The target was the head-to-tail stopper protein: MVGPKFALLYTVTKIRPGTTVINDHGDETTTEEVTEEVAAAGWAEPSDVDKSAFTAPAHYEYALDLFADAGHIVVGDHVEVDGTRYKAIGRSNFDHGPFGWAPGLDVIKLGRSIG

The starting binder was a nanobody, with both chains numbered sequentially as shown: EVQLVESGGGLVQAGDSLRLSCTASGRIPSNSLAAWFRQAPGKEREFVSVIMLIFGNTDYADSVRGRFSISADSAKNTVYLQMNSLKPEDTAVYYCAVYKRSYSDSYGLSSDYDHWGQGTQVTVSS

All structures and binding effects here were computed rather than measured, and could be mistaken.

## Design 1: CDR3

Carrying p.Arg101Pro and p.Asp114Phe, the binder was predicted to bind better than the starting baseline. Its Arg101 had hydrogen-bonded to target Ser92 and Asn93, whereas proline lay against target Ser92, Phe94 and Val107. Binder Phe114 kept the aspartate's contact with target Pro98 and reached target Trp101. Nonpolar side chains plausibly suited this greasy surface better than charged ones, though neither mutation was tested alone. Both were carried forward.

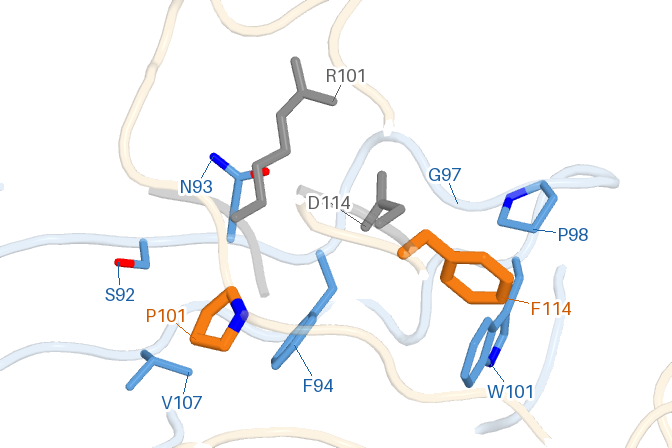
Binder p.Arg101Pro and p.Asp114Phe near target Phe94, Pro98, Trp101 and Val107, with old side chains gray, new ones orange and target residues blue. Only one of the repeated predictions is pictured each time, with dashes for its possible hydrogen bonds; the text goes by what most predictions agree on, which may be fewer bonds.

## Design 2: CDR1 and CDR3

Swapping in p.Asn31Arg and p.Ser110Glu gave a stronger predicted binder than the baseline. Binder Asn31 had touched target Phe67 and Val107. The longer, positive arginine stayed against Phe67, formed a salt bridge with target Asp65 and hydrogen-bonded to the backbone of target Glu45, although binder Arg27 lost its bridge to target Asp50. Binder position 110 had no steady contact either way, making arginine the likelier contributor. Both mutations were kept.

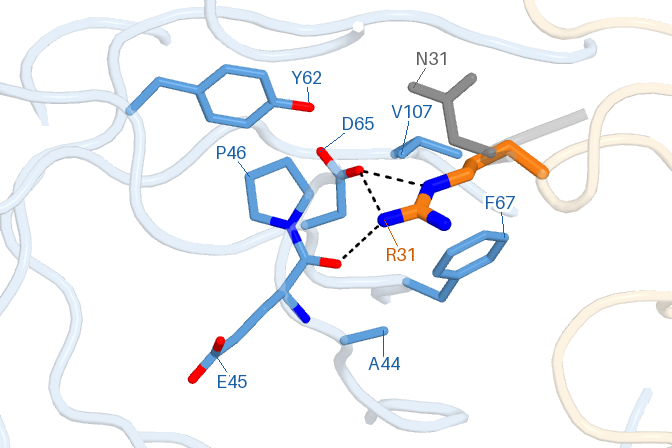
Binder p.Asn31Arg beside target Glu45, Asp65 and Phe67.

## Design 3: CDR3

Once p.Lys100Ser was made, the predicted interaction was undermined relative to the baseline. Binder Lys100 had only grazed target Asn93 and Phe94, and serine grazed just Phe94, so direct contacts explained little. Farther away, binder Arg31 lost its bond to target Glu45 and bridged to target Asp50, near the like charge of target Lys109. The effect may therefore have been indirect. Lysine stayed.

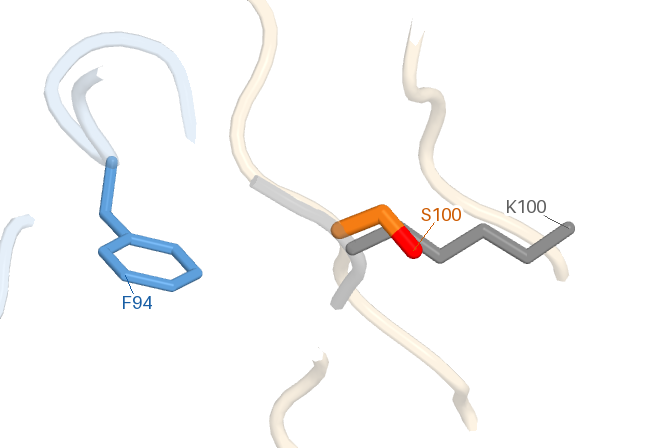
Binder p.Lys100Ser beside target Phe94.

## Design 4: CDR3

The mutations modeled here were p.Tyr99Val and p.Ser104Ile, and they appeared to enhance binding over the baseline. Binder Tyr99 had hydrogen-bonded to the target backbone at Phe94, His96 and Gly97, while valine simply touched Phe94. Binder Ser104 had scarcely met the target, but isoleucine lay along target Arg91, Ser92 and Asn93, with a backbone hydrogen bond to Arg91. Better packing along that strand may have outweighed the lost tyrosine bonds. Both entered the baseline.

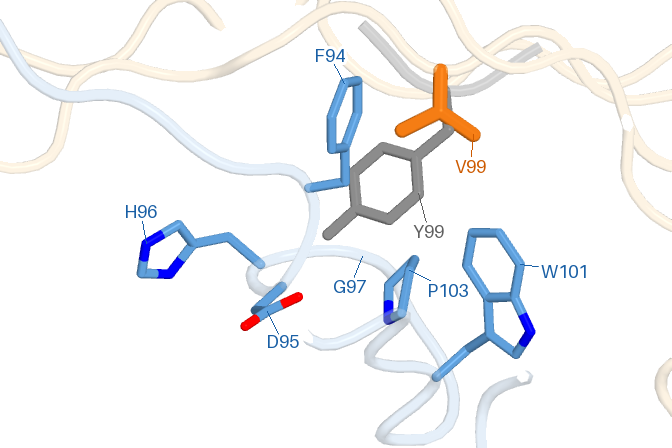
Binder p.Tyr99Val near target Phe94, His96, Gly97 and Trp101.

## Design 5: CDR2 and CDR3

According to the prediction, the variant with p.Asp59Arg and p.Tyr103Lys bound far worse than the baseline. Binder Arg59 kept the aspartate's contacts with target Pro4 and Lys5 and added Phe6, but put a positive charge near that lysine. Binder Lys103 lost the tyrosine's contact with target Lys109, and binder Arg31 lost its bond to target Glu45. Charge repulsion was a possible cause, though the two mutations could not be separated. Neither was kept.

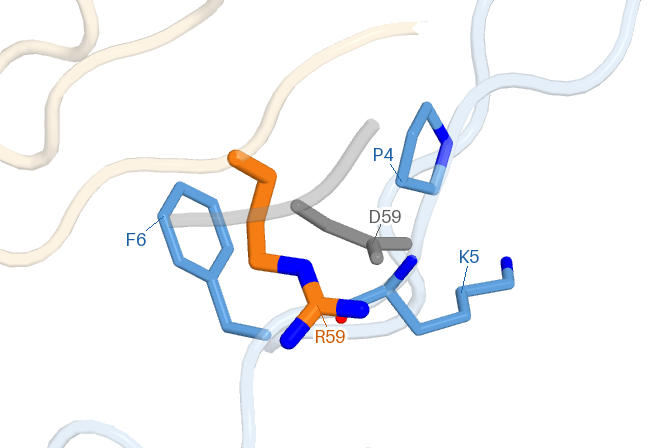
Binder p.Asp59Arg beside target Pro4, Lys5 and Phe6.

## Design 6: CDR1 and CDR2

With p.Arg31Gln and p.Thr58Leu, the binder was expected to bind worse than the baseline. Binder Gln31 still touched target Phe67, but offered target Asp65 a neutral hydrogen bond in place of a salt bridge and did not bond to target Glu45. Binder position 58 only brushed target Phe6 before and after, so the shorter, uncharged residue at 31 seemed the likelier cause. Both mutations were dropped.

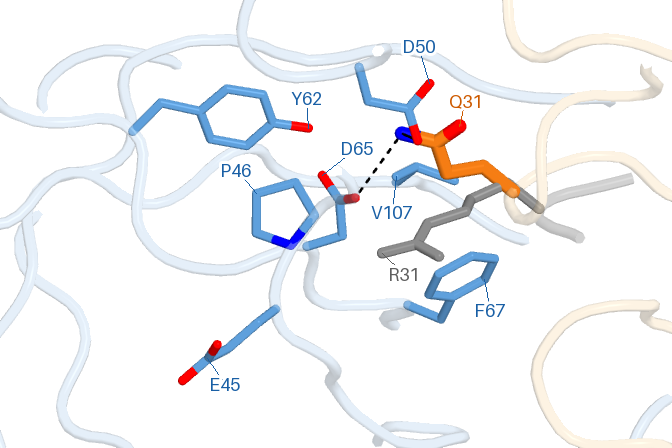
Binder p.Arg31Gln near target Glu45, Asp65 and Phe67.

## Design 7: CDR3

Introducing p.Pro101Gly and p.Asp105Gly left a weaker predicted binder than the baseline. Binder Pro101 had rested against target Phe94 and Val107, whereas glycine, lacking a side chain, hardly touched the target. Binder position 105 was marginal to the interface in both forms. Glycines also make a loop more flexible, so lost packing and lost rigidity may both have mattered. The baseline stood.

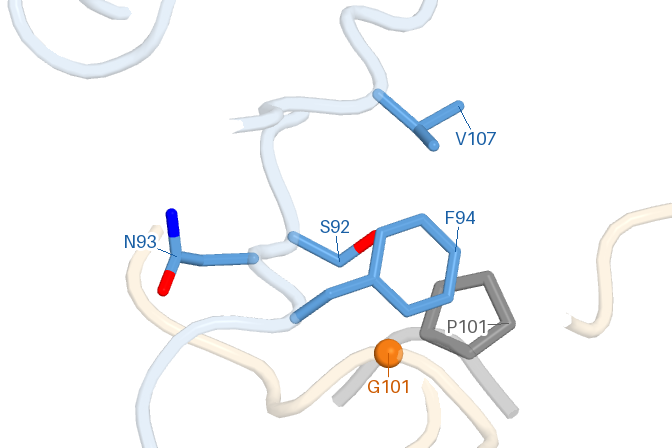
Binder p.Pro101Gly near target Ser92, Asn93, Phe94 and Val107.

## Design 8: CDR3

After p.Ile104Ser and p.Phe114Ala were made, the computed interaction was weaker than in the baseline. Binder Ser104 gave up the isoleucine's packing along target Arg91 to Asn93, together with its backbone hydrogen bond. Binder Ala114 touched target Pro98 and Phe99 but lost Gly97 and Trp101. Each mutation removed nonpolar bulk from the interface, and either could have caused the decline. Neither was retained.

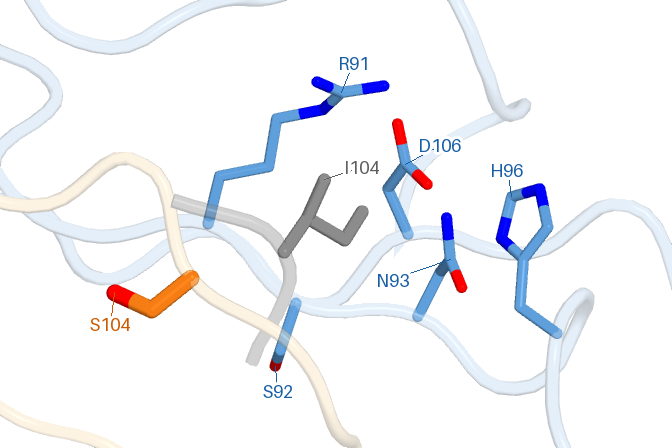
Binder p.Ile104Ser beside target Arg91, Ser92 and Asn93.

## Design 9: CDR3

This model contained p.Pro101Ile and p.Ile104Ser, which appeared to impair binding relative to the baseline. Binder Ile101 preserved the proline's contacts with target Phe94 and Val107 and added Ser92. Binder Ser104 again lost its hold on the target strand. That shared loss with design 8 cast suspicion on the serine, although giving up proline's rigidity might also have had a cost. Both were discarded.

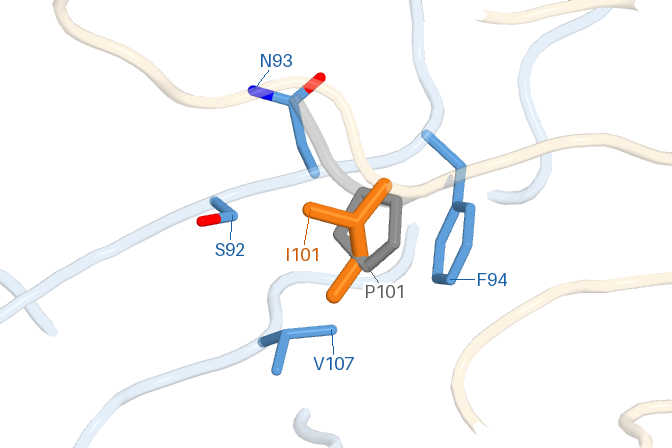
Binder p.Pro101Ile near target Ser92, Phe94 and Val107.

## Design 10: CDR2

By the prediction, the p.Ile54Leu variant bound about as well as the baseline. Binder Leu54 sat against target Phe67 just as isoleucine had, while binder Met52 slipped off that ring and binder Leu33 off target Phe6. The isomers share their size and nonpolar character, which probably made them interchangeable here. Isoleucine remained in the baseline.

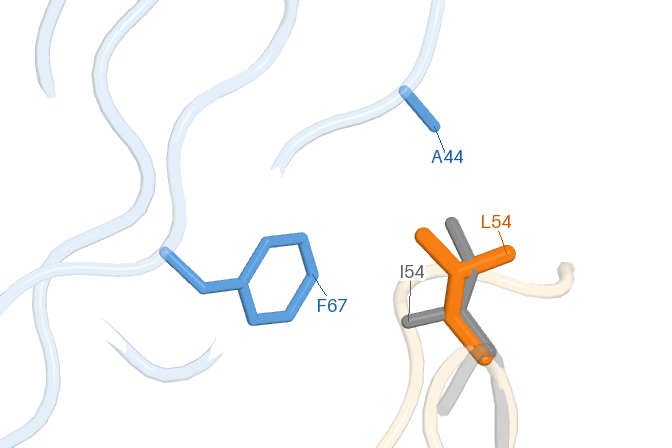
Binder p.Ile54Leu beside target Ala44 and Phe67.

## Design 11: CDR1

Carrying p.Arg31His, the binder was predicted to bind worse than the baseline. Binder His31 touched target Pro46, Asp65 and Phe67 and hydrogen-bonded to Asp65, but the salt bridge and the bond to target Glu45 were gone. Histidine is shorter than arginine and mostly neutral. This lone mutation echoed the glutamine result and suggested that reach and positive charge mattered here. Arginine stayed.

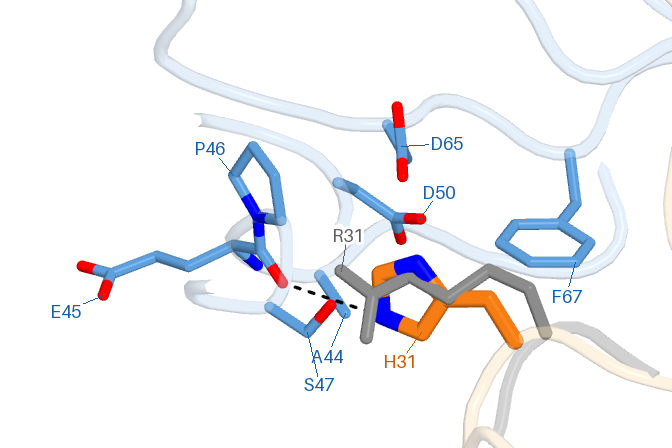
Binder p.Arg31His near target Glu45, Pro46, Asp65 and Phe67.

## Design 12: CDR3

Swapping in p.Tyr103Arg and p.Ile104Leu left the binder roughly equal to the baseline in predicted strength. Binder Arg103 lost the tyrosine's contact with target Lys109 and only skimmed target Arg91 and Ser92. Binder Leu104 traded the strand contacts, backbone bond included, for target His96. Nonpolar bulk at 104 may thus have mattered more than any particular contact, and a positive charge at 103 was not necessarily harmful. The baseline was unchanged.

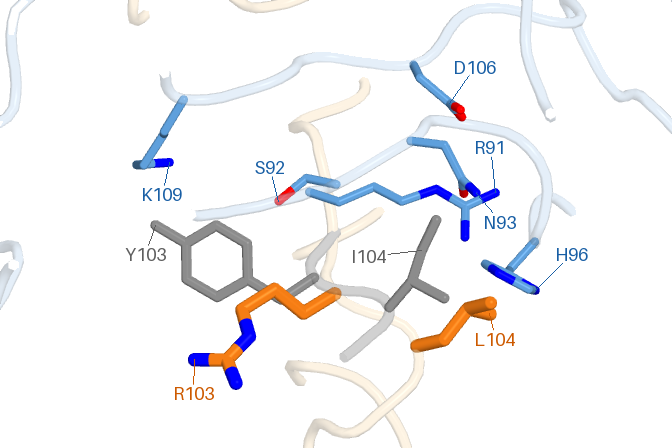
Binder p.Ile104Leu and p.Tyr103Arg near target Arg91, Asn93, His96 and Lys109.

## Design 13: CDR2 and CDR3

Once p.Ile54Met and p.Lys100Thr were made, the modeled interaction fell far below the baseline. Binder Met54 kept target Phe67 and spread onto Ala44 and Asp65, while binder Thr100 made only slight contact, as lysine had. Binder Arg31 shifted toward target Asp50 and Lys109, as in design 3, this time losing its Asp65 salt bridge as well as its Glu45 bond. Removing lysine may have unsettled the arginine, with methionine perhaps crowding it. Neither mutation was kept.

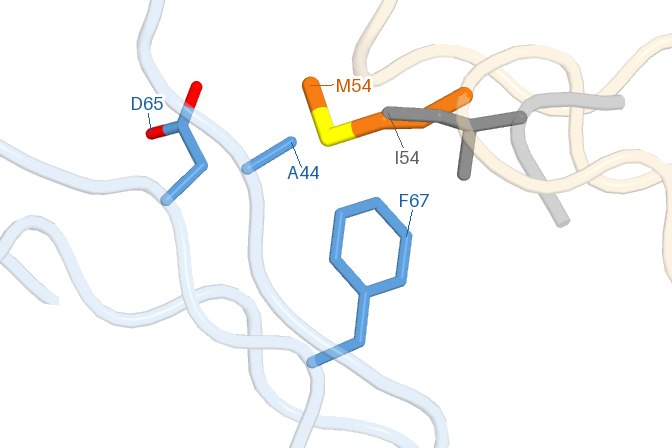
Binder p.Ile54Met beside target Ala44, Asp65 and Phe67.

## Design 14: CDR2 and CDR3

Modeled together, p.Ile54Phe and p.Phe114Tyr appeared to impair binding severely compared with the baseline. Binder Phe54 touched target Ala44 instead of Phe67, perhaps because its ring did not fit the isoleucine's space. Binder Tyr114 retained target Gly97 and Pro98 but lost Trp101, and its hydroxyl may have been ill suited to that nonpolar patch. The share of each was unclear, and both were dropped.

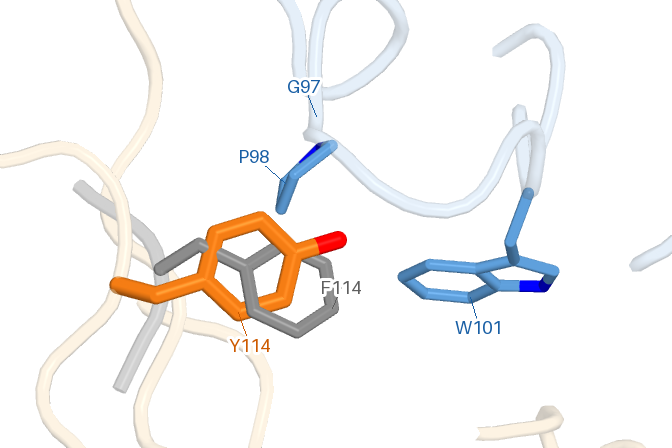
Binder p.Phe114Tyr near target Gly97, Pro98 and Trp101.

## Design 15: CDR1 and CDR3

According to the prediction, the variant with p.Leu33Glu and p.Ser102His bound far worse than the baseline, and its pose shifted. Binder Leu33 had nestled among target Phe6, Phe94 and Pro103, whereas glutamate lay against target Phe94 and Phe99. Binder His102 kept the serine's backbone bond to target Asn93 and also touched His96. Placing a charge among aromatic rings is costly, making glutamate the more probable cause. Neither was adopted.

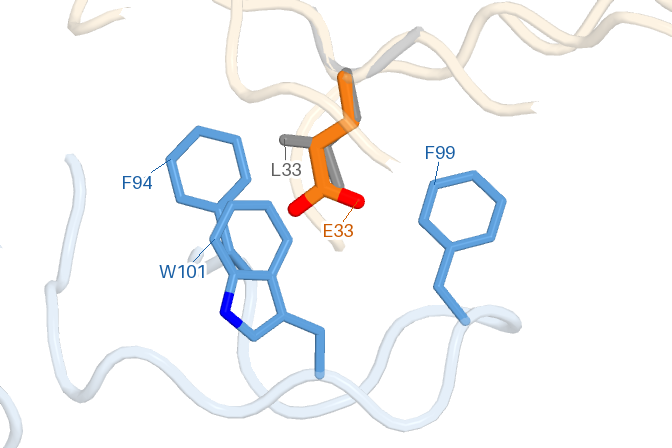
Binder p.Leu33Glu near target Phe94, Phe99 and Trp101, with the old binder overlaid on the new pose.

## Design 16: CDR2

Bearing p.Asn57Ile, the binder was expected to bind better than the baseline. Binder Asn57 had touched target Phe6 and hydrogen-bonded to the backbone of target Ala7. Isoleucine gave up that bond, kept Phe6 and reached target Ala41, while binder Leu33 lost contact with Phe6. Covering this nonpolar surface was apparently worth more than a hydrogen bond that water could also supply. The mutation joined the baseline.

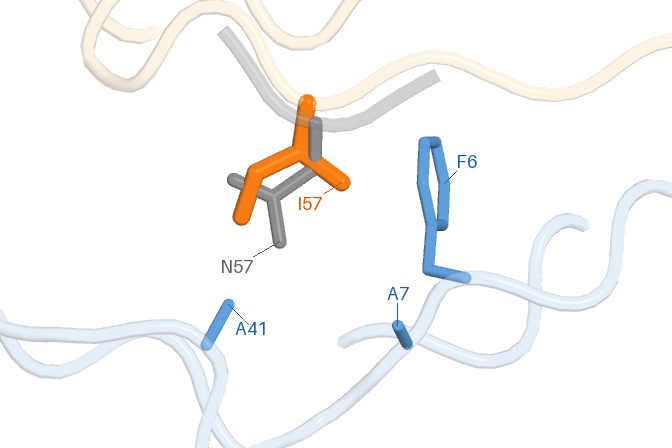
Binder p.Asn57Ile beside target Phe6, Ala7 and Ala41.

## Design 17: CDR1 and CDR3

Substituting p.Leu33Met and p.Tyr107Ile yielded a weaker predicted binder than the baseline. Binder Met33 kept the leucine's contacts with target Phe94 and Pro103 and regained Phe6. Binder Ile107 lost the tyrosine's faint touch on target Phe54 and Thr55, and binder Pro101 came away from target Val107. These small changes did not clearly explain the result. Neither mutation was kept.

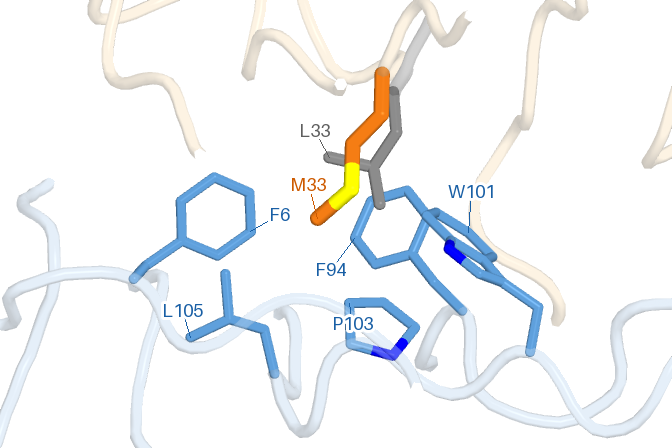
Binder p.Leu33Met among target Phe6, Phe94 and Pro103.

## What the predictions favored

Design 16 was the best overall, with a confidently modeled interface and far better predicted binding than the start. It carried p.Asn31Arg, p.Asn57Ile, p.Tyr99Val, p.Arg101Pro, p.Ser104Ile, p.Ser110Glu and p.Asp114Phe.

Its sequence was: EVQLVESGGGLVQAGDSLRLSCTASGRIPSRSLAAWFRQAPGKEREFVSVIMLIFGITDYADSVRGRFSISADSAKNTVYLQMNSLKPEDTAVYYCAVVKPSYIDSYGLESDYFHWGQGTQVTVSS

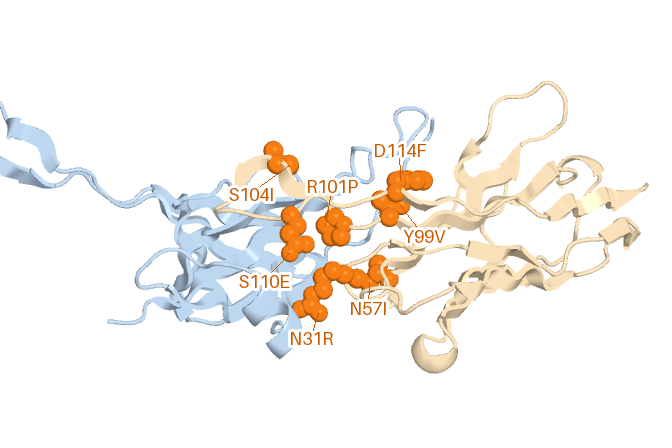
The final complex, with the target pale blue, the binder pale orange and side chains that differ from the start as orange spheres.

The predictions favored broad nonpolar coverage of this target. Binder Val50, Met52, Phe55 and Ile57 covered the surface around target Phe6 and Ala41, with isoleucine or leucine at binder position 54 against target Phe67. Binder Leu33, Val99 and Pro101 surrounded target Phe94. Binder Phe114 and framework residues Phe37, Arg45, Phe47 and Trp116 met the target loop from Gly97 to Trp101, although the framework was never varied.

Polar contacts were favored in specific places. Binder position 31 did best with a long, positive arginine reaching target Asp65 and Glu45. Binder Ser102 and Ile104 made backbone bonds to target Asn93 and Arg91, with a bulky aliphatic side chain preferred at 104.

The clearest changes to avoid, each predicted to weaken binding on its own, were histidine at binder position 31 and serine in place of binder Lys100, despite that lysine's slight contact. Evidence from paired mutations also argued against glutamate at binder position 33, methionine or phenylalanine at 54, arginine at 59, glycine at 101, serine at 104, and alanine or tyrosine at 114.